# Mutating an antibody Fv against bacterial methionine–tRNA ligase

The target is bacterial methionine–tRNA ligase, with the sequence: MISMIRELIEKNYIQCQNFDKLDMRVGQIIEAEKVEKSNKLLKIQVDLGFEKKQIVSCIAKSVRPQKLIGKKVIVVANLKPAKLMGIESQGMILACGEQDDDLEIPFIKDKEIGSIVS

The starting Fv, numbered sequentially along its heavy (H:) and light (L:) chains, is: VH: EVQLVESGGGLVQPGGSLRLSCAASGFLFSLYGMNWVRQAPGKGLEWVSYISPSGSKTYYADSVKGRFTISRDNAKNSLYLQMNSLRAEDTAVYYCARQGRDLFFLLFTRALDYWGQGTLVTVSS VL: DIVMTQSPLSLPVTPGEPASISCRSSQSLVDDDGFNALDWYLQKPGQSPQLLIYLASIRLSGVPDRFSGSGSGTDFTLKISRVEAEDVGVYYCMQGLSSPTFGQGTRLEIK

A model of the two together, with the target as the first chain:
């Protein structure tokens, strides 16, 4: 019991049921532009097939908007909308990195828009 | 829930050494930069040191540079502060604090969003 | 080093009334990305500090909406619309533009 509890704390485990709460989908970027007066923010229009979403993300220092158009990304689709600098974001695009100028976005090559990611 | 628990504080003589630990739980430790902040008795807050999520970058306040070393062990969810050549003015409560980030927007910030309870270091003859 | 100056240093308040705390920096806190690198913390008696507001105006999740932050550049304000007994403590501003520095603190007390 104590050893199991200690291991969970050190490994930071979660139950798989918590992962089941996420709605992750393949989305295709149809528009991307820098937000005026910001060097960090991109405003992105993403097509999920069953709906389109506006996503605001602080990836502009890492990725030029022109290189995103047409790319398929992983979108967390069931997060509550929120605003940054008065601009609404309706989801989240996954990225890897620990600095705002060194982010990498995982792309999906050949799956249909709206496909479930798990 | 996010928890940060400091330990290793105590009484030490000037010129001595002490190692502080901070145990993290309730979040993915390796995702976050970490800080030490101190507060001398009856005084305000003073930032001491920062370490990046991977541990590849470290920064120190001028007052401790060369004497203190921040480190982390992501496999053990632990943050450390090695304090050498201690002085009376290092007497303080030492807090472990998590560097905040907004994952929804991929926004990095220097705000300190969770703090431990602190551990007291007294440097006295 | 960026110097952070708070006023007032002591703020007695009647419960239910508003409170306002000022923080001024020795140089602009607007970063290259247009954000104000200014945060507000509350240290309740006998407790560690807790974050209230970051980037001058964004309230941390779980912080009551009676707390609001405003300001830009060198001048920043924390407002409490209706002070409650649990709001007693020392309030600190902090700049995150360079090596972090804190204001000297504002002690909020119930009179």
């Amino acid at each position: 019991m104590i050893s199991m509890i200690r291991e969970l704390i050190e490994k930071n485990y979660i139950q798989c049921q918590n992962f089941d709460k996420l709605d992750m989908r393949v989305g295709q970027i149809i528009e991307a532009e820098k937000v005026e007066k910001s060097n960090k923010l991109l405003k992105i229009q993403v097509d999920l097939g069953f709906e389109k979403k506006q996503i605001v993300s602080c990836i502009a220092k890492s990725v030029r908007p022109q290189k995103l158009i047409g790319k398929k990304v992983i979108v967390v689709a069931n997060l509550k909308p929120a605003k940054l600098m008065g601009i609404e974001s309706q989801g989240m695009i996954l990225a890897c990195g620990e600095q705002d100028d060194d982010l990498e976005i995982p792309f999906i090559k050949d799956k249909e828009i709206g496909s479930i990611v798990s | 829930e996010v928890q940060l628990v400091e330990s290793g504080g105590g009484l030490v003589q000037p010129g001595g050494s002490l190692r502080l630990s901070c145990a993290a739980s309730g979040f993915l430790f390796s995702l976050y930069g970490m800080n030490w902040v101190r507060q001398a008795p009856g005084k305000g807050l003073e930032w001491v040191s920062y370490i990046s999520p991977s541990g590849s970058k470290t920064y120190y306040a001028d007052s401790v540079k060369g004497r203190f070393t921040i480190s982390r062990d992501n496999a053990k969810n632990s943050l450390y502060l090695q304090m050498n050549s201690l002085r009376a003015e290092d007497t303080a409560v030492y807090y472990c604090a998590r560097q905040g980030r907004d994952l929804f927007f991929l926004l990095f910030t220097r705000a300190l969003d969770y703090w431990g309870q602190g551990t007291l270091v007294t440097v006295s003859s | 080093d960026i110097v952070m100056t708070q006023s007032p240093l002591s703020l007695p308040v009647t419960p239910g009334e508003p409170a306002s705390i000022s923080c001024r920096s020795s140089q602009s806190l607007v970063d290259d990305d247009g954000f104000n690198a200014l945060d507000w913390y509350l240290q309740k008696p006998g407790q560690s500090p807790q974050l209230l507001i970051y980037l001058a105006s964004i309230r941390l999740s779980g912080v009551p909406d009676r707390f609001s932050g405003s300001g830009s550049g060198t001048d920043f304000t924390l407002k409490i619309s209706r002070v409650e007994a649990e709001d007693v403590g020392v309030y600190y501003c902090m700049q995150g533009l360079s090596s972090p520095t804190f204001g000297q603190g504002t002690r909020l007390e119930i009179k």

All structures and binding effects are predictions from modelled interfaces, not measurements.

## Trial 1: H:F27I/H:L28Y/H:L103V/H:L106Y

Versus the starting baseline, this variant is predicted to bind about equally well, and it is not adopted. H:L106 rests against target A95, whereas the larger tyrosine also reaches I59, M92, L94 and L103 and hydrogen-bonds to the I93 and A95 backbone. H:V103 settles against target M92, and the H:I27 backbone bonds to target N12. These added contacts bring no clear net benefit.

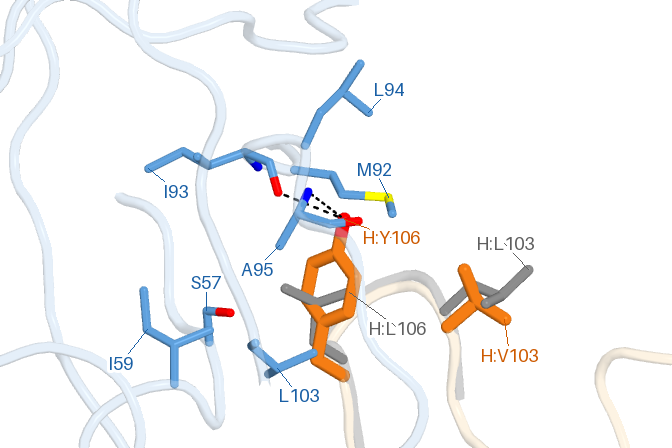
H:L106Y/H:L103V, with old side chains gray, new ones orange, and target residues including I59, M92, I93 and A95 blue. These views use one predicted model apiece and draw its polar contacts as dashes; a bond that most other predictions lack is treated as absent in the text.

## Trial 2: H:L28Y/H:F105Y

This variant is predicted to bind far less tightly than the baseline and is dropped. H:F105 lies among target V56, A82, K83, L84 and S89. Tyrosine keeps the backbone hydrogen bond to C58 but trades packing against A82 and K83 for a bond to the K83 backbone. Its hydroxyl may suit this largely nonpolar pocket poorly, although H:L28Y, which loses marginal contact with target N12, could contribute.

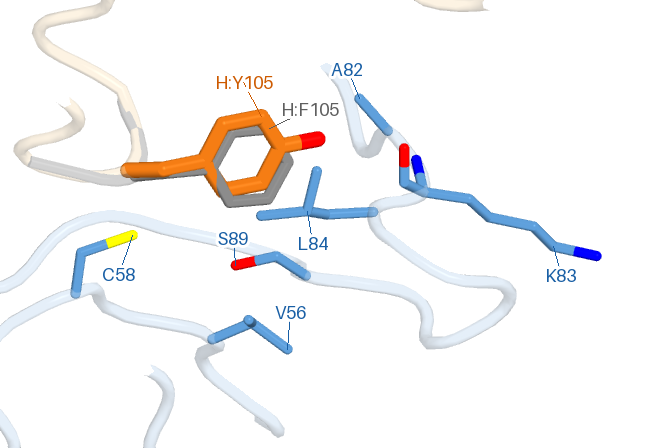
H:F105Y among target V56, C58, A82, K83, L84 and S89.

## Trial 3: H:F104I/H:L107Y

Once these mutations are introduced, the predicted interaction weakens sharply, so the baseline stands. Beforehand, H:F104 contacts target L79, A82, S89 and G91, and H:L107 contacts target C58. The variant cannot be placed reliably on the target, leaving no new contacts to explain the loss.

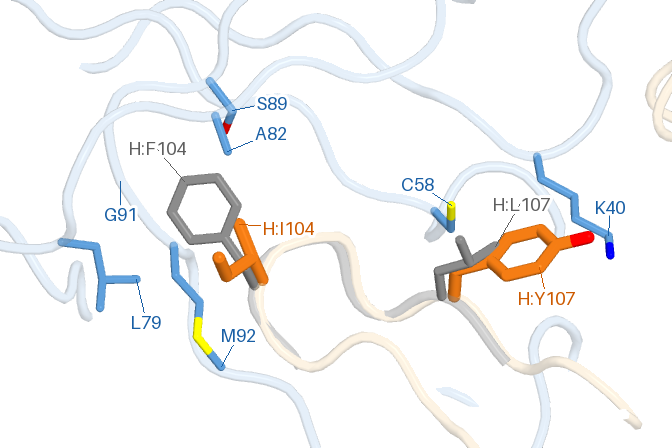
H:F104I/H:L107Y with target C58, L79, A82, S89 and G91.

## Trial 4: H:L28T/H:L107I/H:F108G/L:D32Y

Against the baseline, this variant is predicted to be much the weaker binder and is discarded. Glycine removes the H:F108 ring from target E98, Q99, D100 and L103. The L:D32 backbone bond to target N39 also goes, as does H:L106 packing against target A95. These losses plausibly outweigh the contact H:I107 gains with target L84.

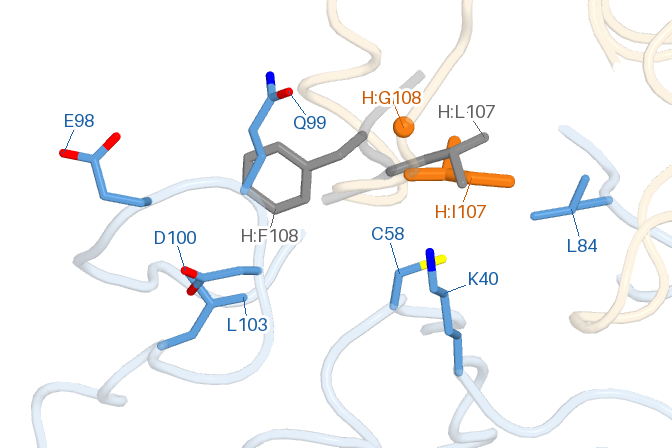
H:F108G/H:L107I with target C58, L84, E98, Q99, D100 and L103.

## Trial 5: H:L28I/H:S54R/H:F104I/L:I58L

This variant is expected to bind less tightly than the baseline, which is retained. Of the target surface under H:F104, isoleucine covers only L79, suggesting that a branched side chain cannot replace the broad ring. H:S54R also forfeits a hydrogen bond to target E98, so the cause may be shared, despite closer packing of L:L58 against target L84.

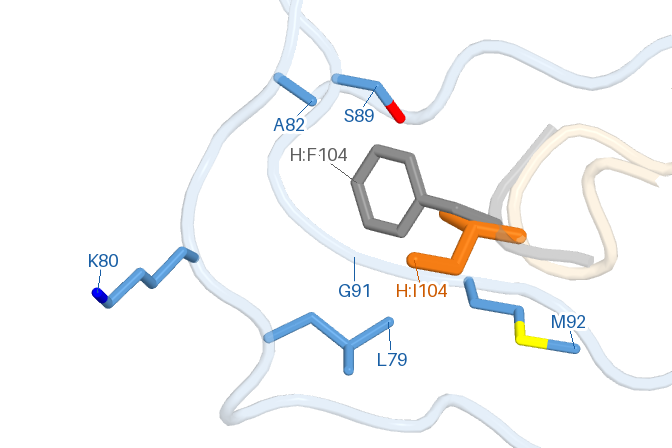
H:F104I beside target L79, A82, S89 and G91.

## Trial 6: H:S52N/H:L107Y

With this pair in place, the modelled interaction weakens, and neither mutation is kept. H:N52 only grazes target E98, as serine does, and H:Y107 meets target C58, as leucine does. The contacts do not explain the decline.

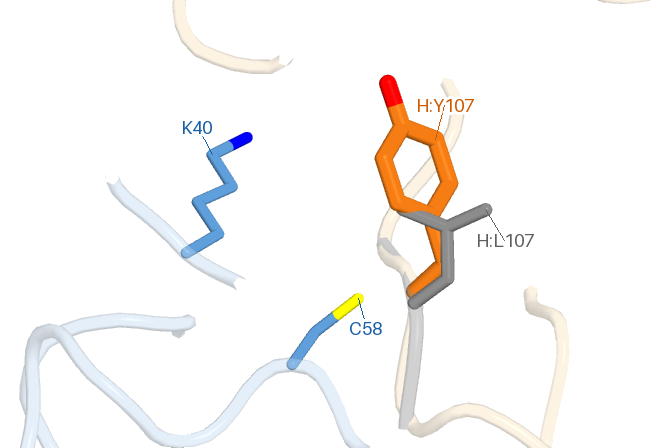
H:L107Y beside target K40 and C58.

## Trial 7: H:R101V/H:L106G

Versus the baseline, this variant is the weaker predicted binder and is set aside. H:G106 has no side chain to lay against target A95, and H:V101 loses the arginine's slight contact with target G97. Vacated space may cost more than is recovered elsewhere, where H:G26 bonds to target N12 and H:F104 reaches target P81.

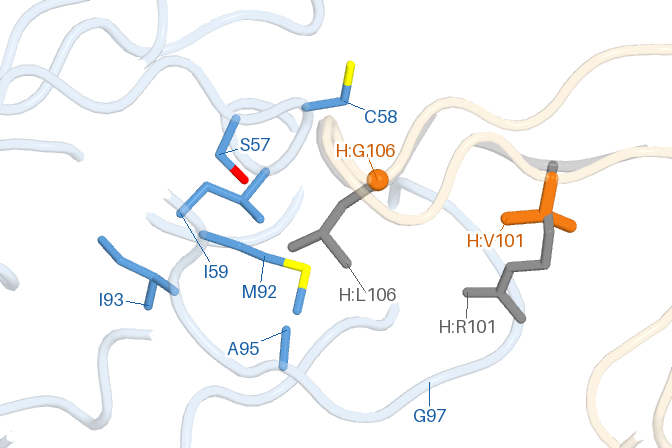
H:L106G/H:R101V with target C58, A95 and G97.

## Trial 8: H:S52E/H:P53L

This variant is computed to bind about as tightly as the baseline, which stays. H:L53 lies against target E98 just as proline does, while H:S52E gives up only a glancing contact with that residue. Little is exchanged, consistent with the outcome.

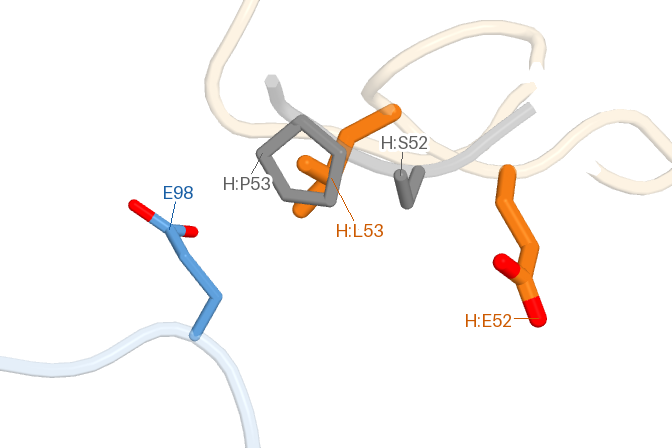
H:P53L/H:S52E near target E98.

## Trial 9: H:L107A/H:F108W/L:D33Q

Once these mutations are made, the predicted interaction weakens greatly, and they are rejected. Neutral L:Q33 still touches target K40 but lacks the aspartate's salt bridges to K40 and K61. H:W108 bonds to the target E98 backbone while leaving D100 and L103, and H:L106 loses its packing against target A95. Lost charge pairing is a plausible cause, though it is not isolated.

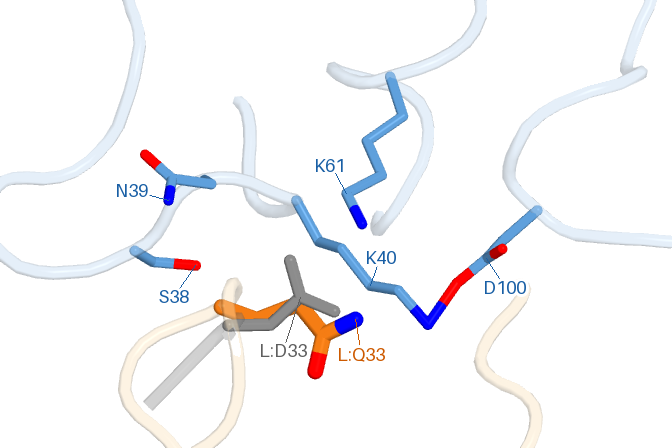
L:D33Q with target K40, K61 and D100.

## Trial 10: H:L28T/H:L106H/L:N36Q/L:I58Q

Compared with the baseline, this variant is predicted to be the stronger binder and becomes the new baseline. H:H106 keeps the contact with target A95, adds I59 and hydrogen-bonds to the I93 backbone. Where isoleucine only brushes target L84, L:Q58 packs against it and bonds to the K83 backbone. H:R101 also gains a bond to the target G97 backbone, while H:T28 and L:Q36 make no lasting contact.

Pairing polar side chains with the target's backbone may underlie the gain. However, H:Y106 also bonds to I93 in trial 1 without net benefit, so that bond alone cannot be credited.

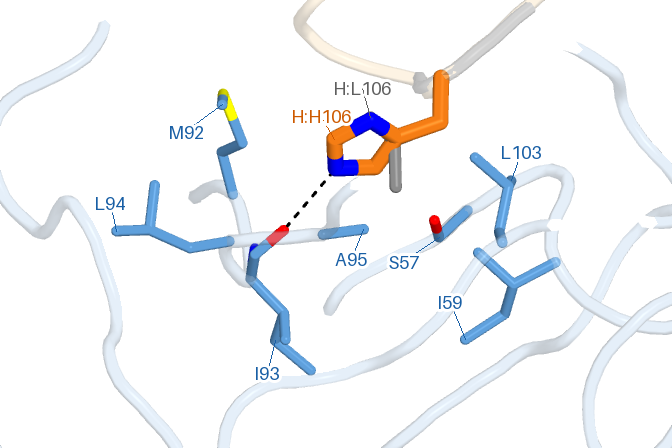
H:L106H among target I59, M92, I93 and A95.

## Trial 11: H:L31T/L:G96S

This variant is predicted to bind more tightly than the baseline, and both mutations are carried forward. H:T31 gains only a faint contact with target E98, neither L:G96 nor L:S96 steadily engages the target, and H:F27 loses a backbone bond to target N12. The contacts leave the improvement unexplained.

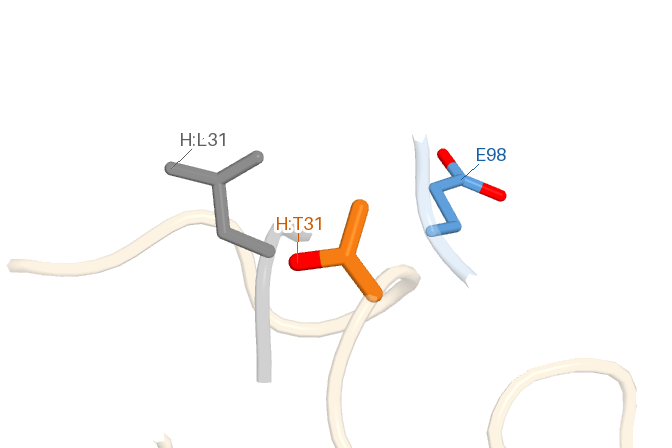
H:L31T near target E98.

## Trial 12: H:F27M/H:F105Y/L:D32Q/L:F35P

Once this set is introduced, the modelled interaction weakens, leaving the baseline unchanged. H:Y105 again sacrifices packing against target A82 and K83. L:P35 retains target M85 but loses K40 and L84, L:Q32 loses the bond to target N39, and the salt bridge from L:D33 to target K40 disappears. Both the altered pocket fit and the loosened light-chain loop may contribute.

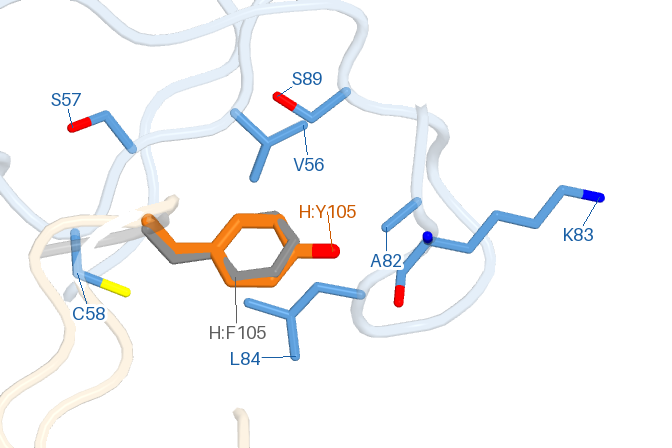
H:F105Y with target V56, C58, A82, K83 and L84.

## Trial 13: H:G26D/H:F104W/H:F108S/L:D33R

Versus the baseline, this variant is expected to be a far weaker binder and is not kept. H:W104 extends the phenylalanine's footprint to target P81 and Q90, but H:S108 replaces broad aromatic packing with a hydrogen bond to target D100. L:D33R removes the salt bridges to target K40 and K61 and puts a positive charge against K40. The lost packing and reversed charge are likely liabilities.

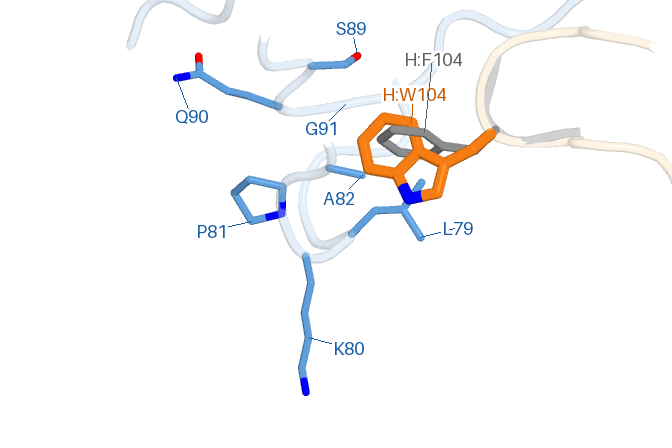
H:F104W beside target L79, P81, A82, S89, Q90 and G91.

## Trial 14: H:P53H/H:Q99E/H:L103R

This variant is computed to bind more tightly than the baseline and replaces it. H:P53 has no stable target contact in the outgoing baseline, whereas histidine's polar ring both packs against and hydrogen-bonds to target Q99. H:E99 remains out of steady contact, and H:R103 only skims target M92. Histidine offers the most visible explanation, but the charge changes could also matter.

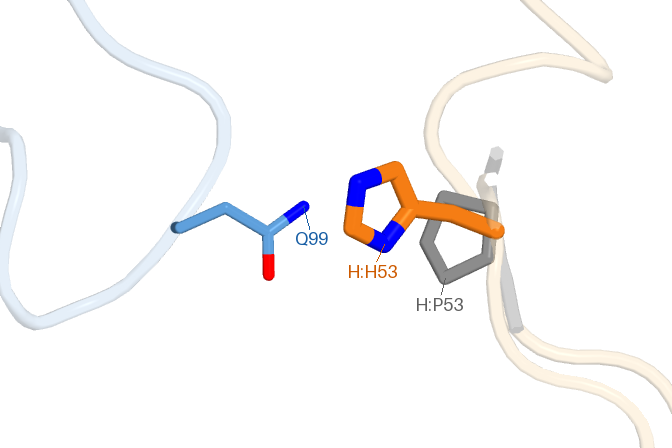
H:P53H beside target Q99.

## Trial 15: H:F108W/H:R110K/L:D32S

With these mutations introduced, the predicted interaction stays about as strong, and the baseline is retained. H:W108 loses target L103 but still covers E98, Q99 and D100, suggesting that another aromatic ring can serve here. L:S32 preserves the bond to target N39, which uses the binder's backbone, and H:K110, like arginine, has no persistent contact.

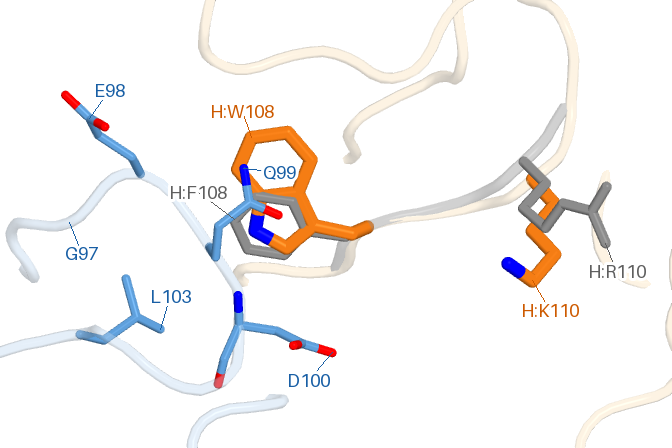
H:F108W/H:R110K with target E98, Q99, D100 and L103.

## Trial 16: H:F105W/H:L107Q/L:D33W

Relative to the baseline, this variant is predicted to be much the weaker binder and is discarded. It alters the pocket-filling H:F105, the H:L107 side chain against target C58 and L84, and the L:D33 charge paired with target K40 and K61. No dependable bound arrangement emerges, so crowding and lost charge pairing remain conjectures.

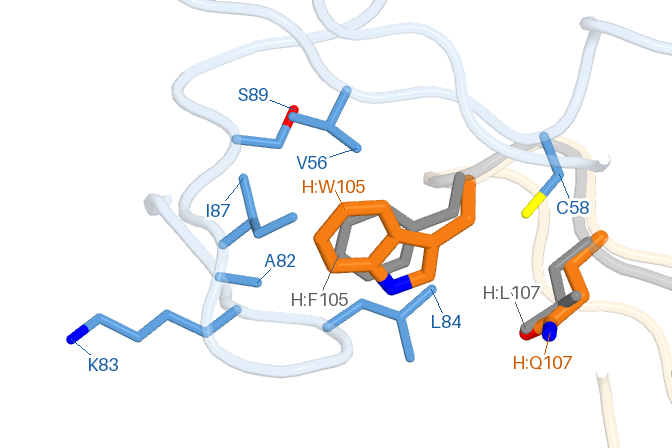
H:F105W/H:L107Q with target V56, C58, A82, L84 and S89.

## The final design and what the target favors

The best design comes from trial 14 and is predicted to bind far better than the start, with a confidently modelled interface. It carries H:L28T/H:L31T/H:P53H/H:Q99E/H:L103R/H:L106H and L:N36Q/L:I58Q/L:G96S.

Its sequence is: VH: EVQLVESGGGLVQPGGSLRLSCAASGFTFSTYGMNWVRQAPGKGLEWVSYISHSGSKTYYADSVKGRFTISRDNAKNSLYLQMNSLRAEDTAVYYCAREGRDRFFHLFTRALDYWGQGTLVTVSS VL: DIVMTQSPLSLPVTPGEPASISCRSSQSLVDDDGFQALDWYLQKPGQSPQLLIYLASQRLSGVPDRFSGSGSGTDFTLKISRVEAEDVGVYYCMQSLSSPTFGQGTRLEIK

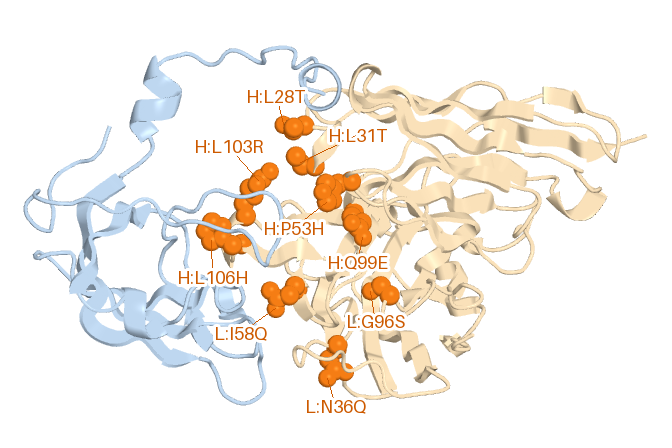
The final complex, with the target pale blue, the binder pale orange and side chains that differ from the start as orange spheres.

The predictions favor a largely hydrophobic CDR-H3 at the centre of the interface. H:F104 covers target L79, A82, S89 and G91, while H:F105 sits between target V56 and L84 with its backbone bonded to C58. H:L107 lies against target C58 and L84, and an aromatic residue at H:108, phenylalanine or tryptophan, spans target E98 to D100. In the light chain, they favor acidic L:D33 facing target K40 and K61, and the L:F35 ring against target K40, L84 and M85.

Around this core, the favored designs use side chains that both pack and hydrogen-bond: H:H106 at the target I93 backbone, L:Q58 at the target K83 backbone and H:H53 at target Q99.

The predictions disfavor variants with isoleucine at H:104, a larger ring at H:105, glycine at H:106, tyrosine at H:107, a small residue at H:108 or no negative charge at L:33. Because every trial combines mutations, each of these preferences remains an inference.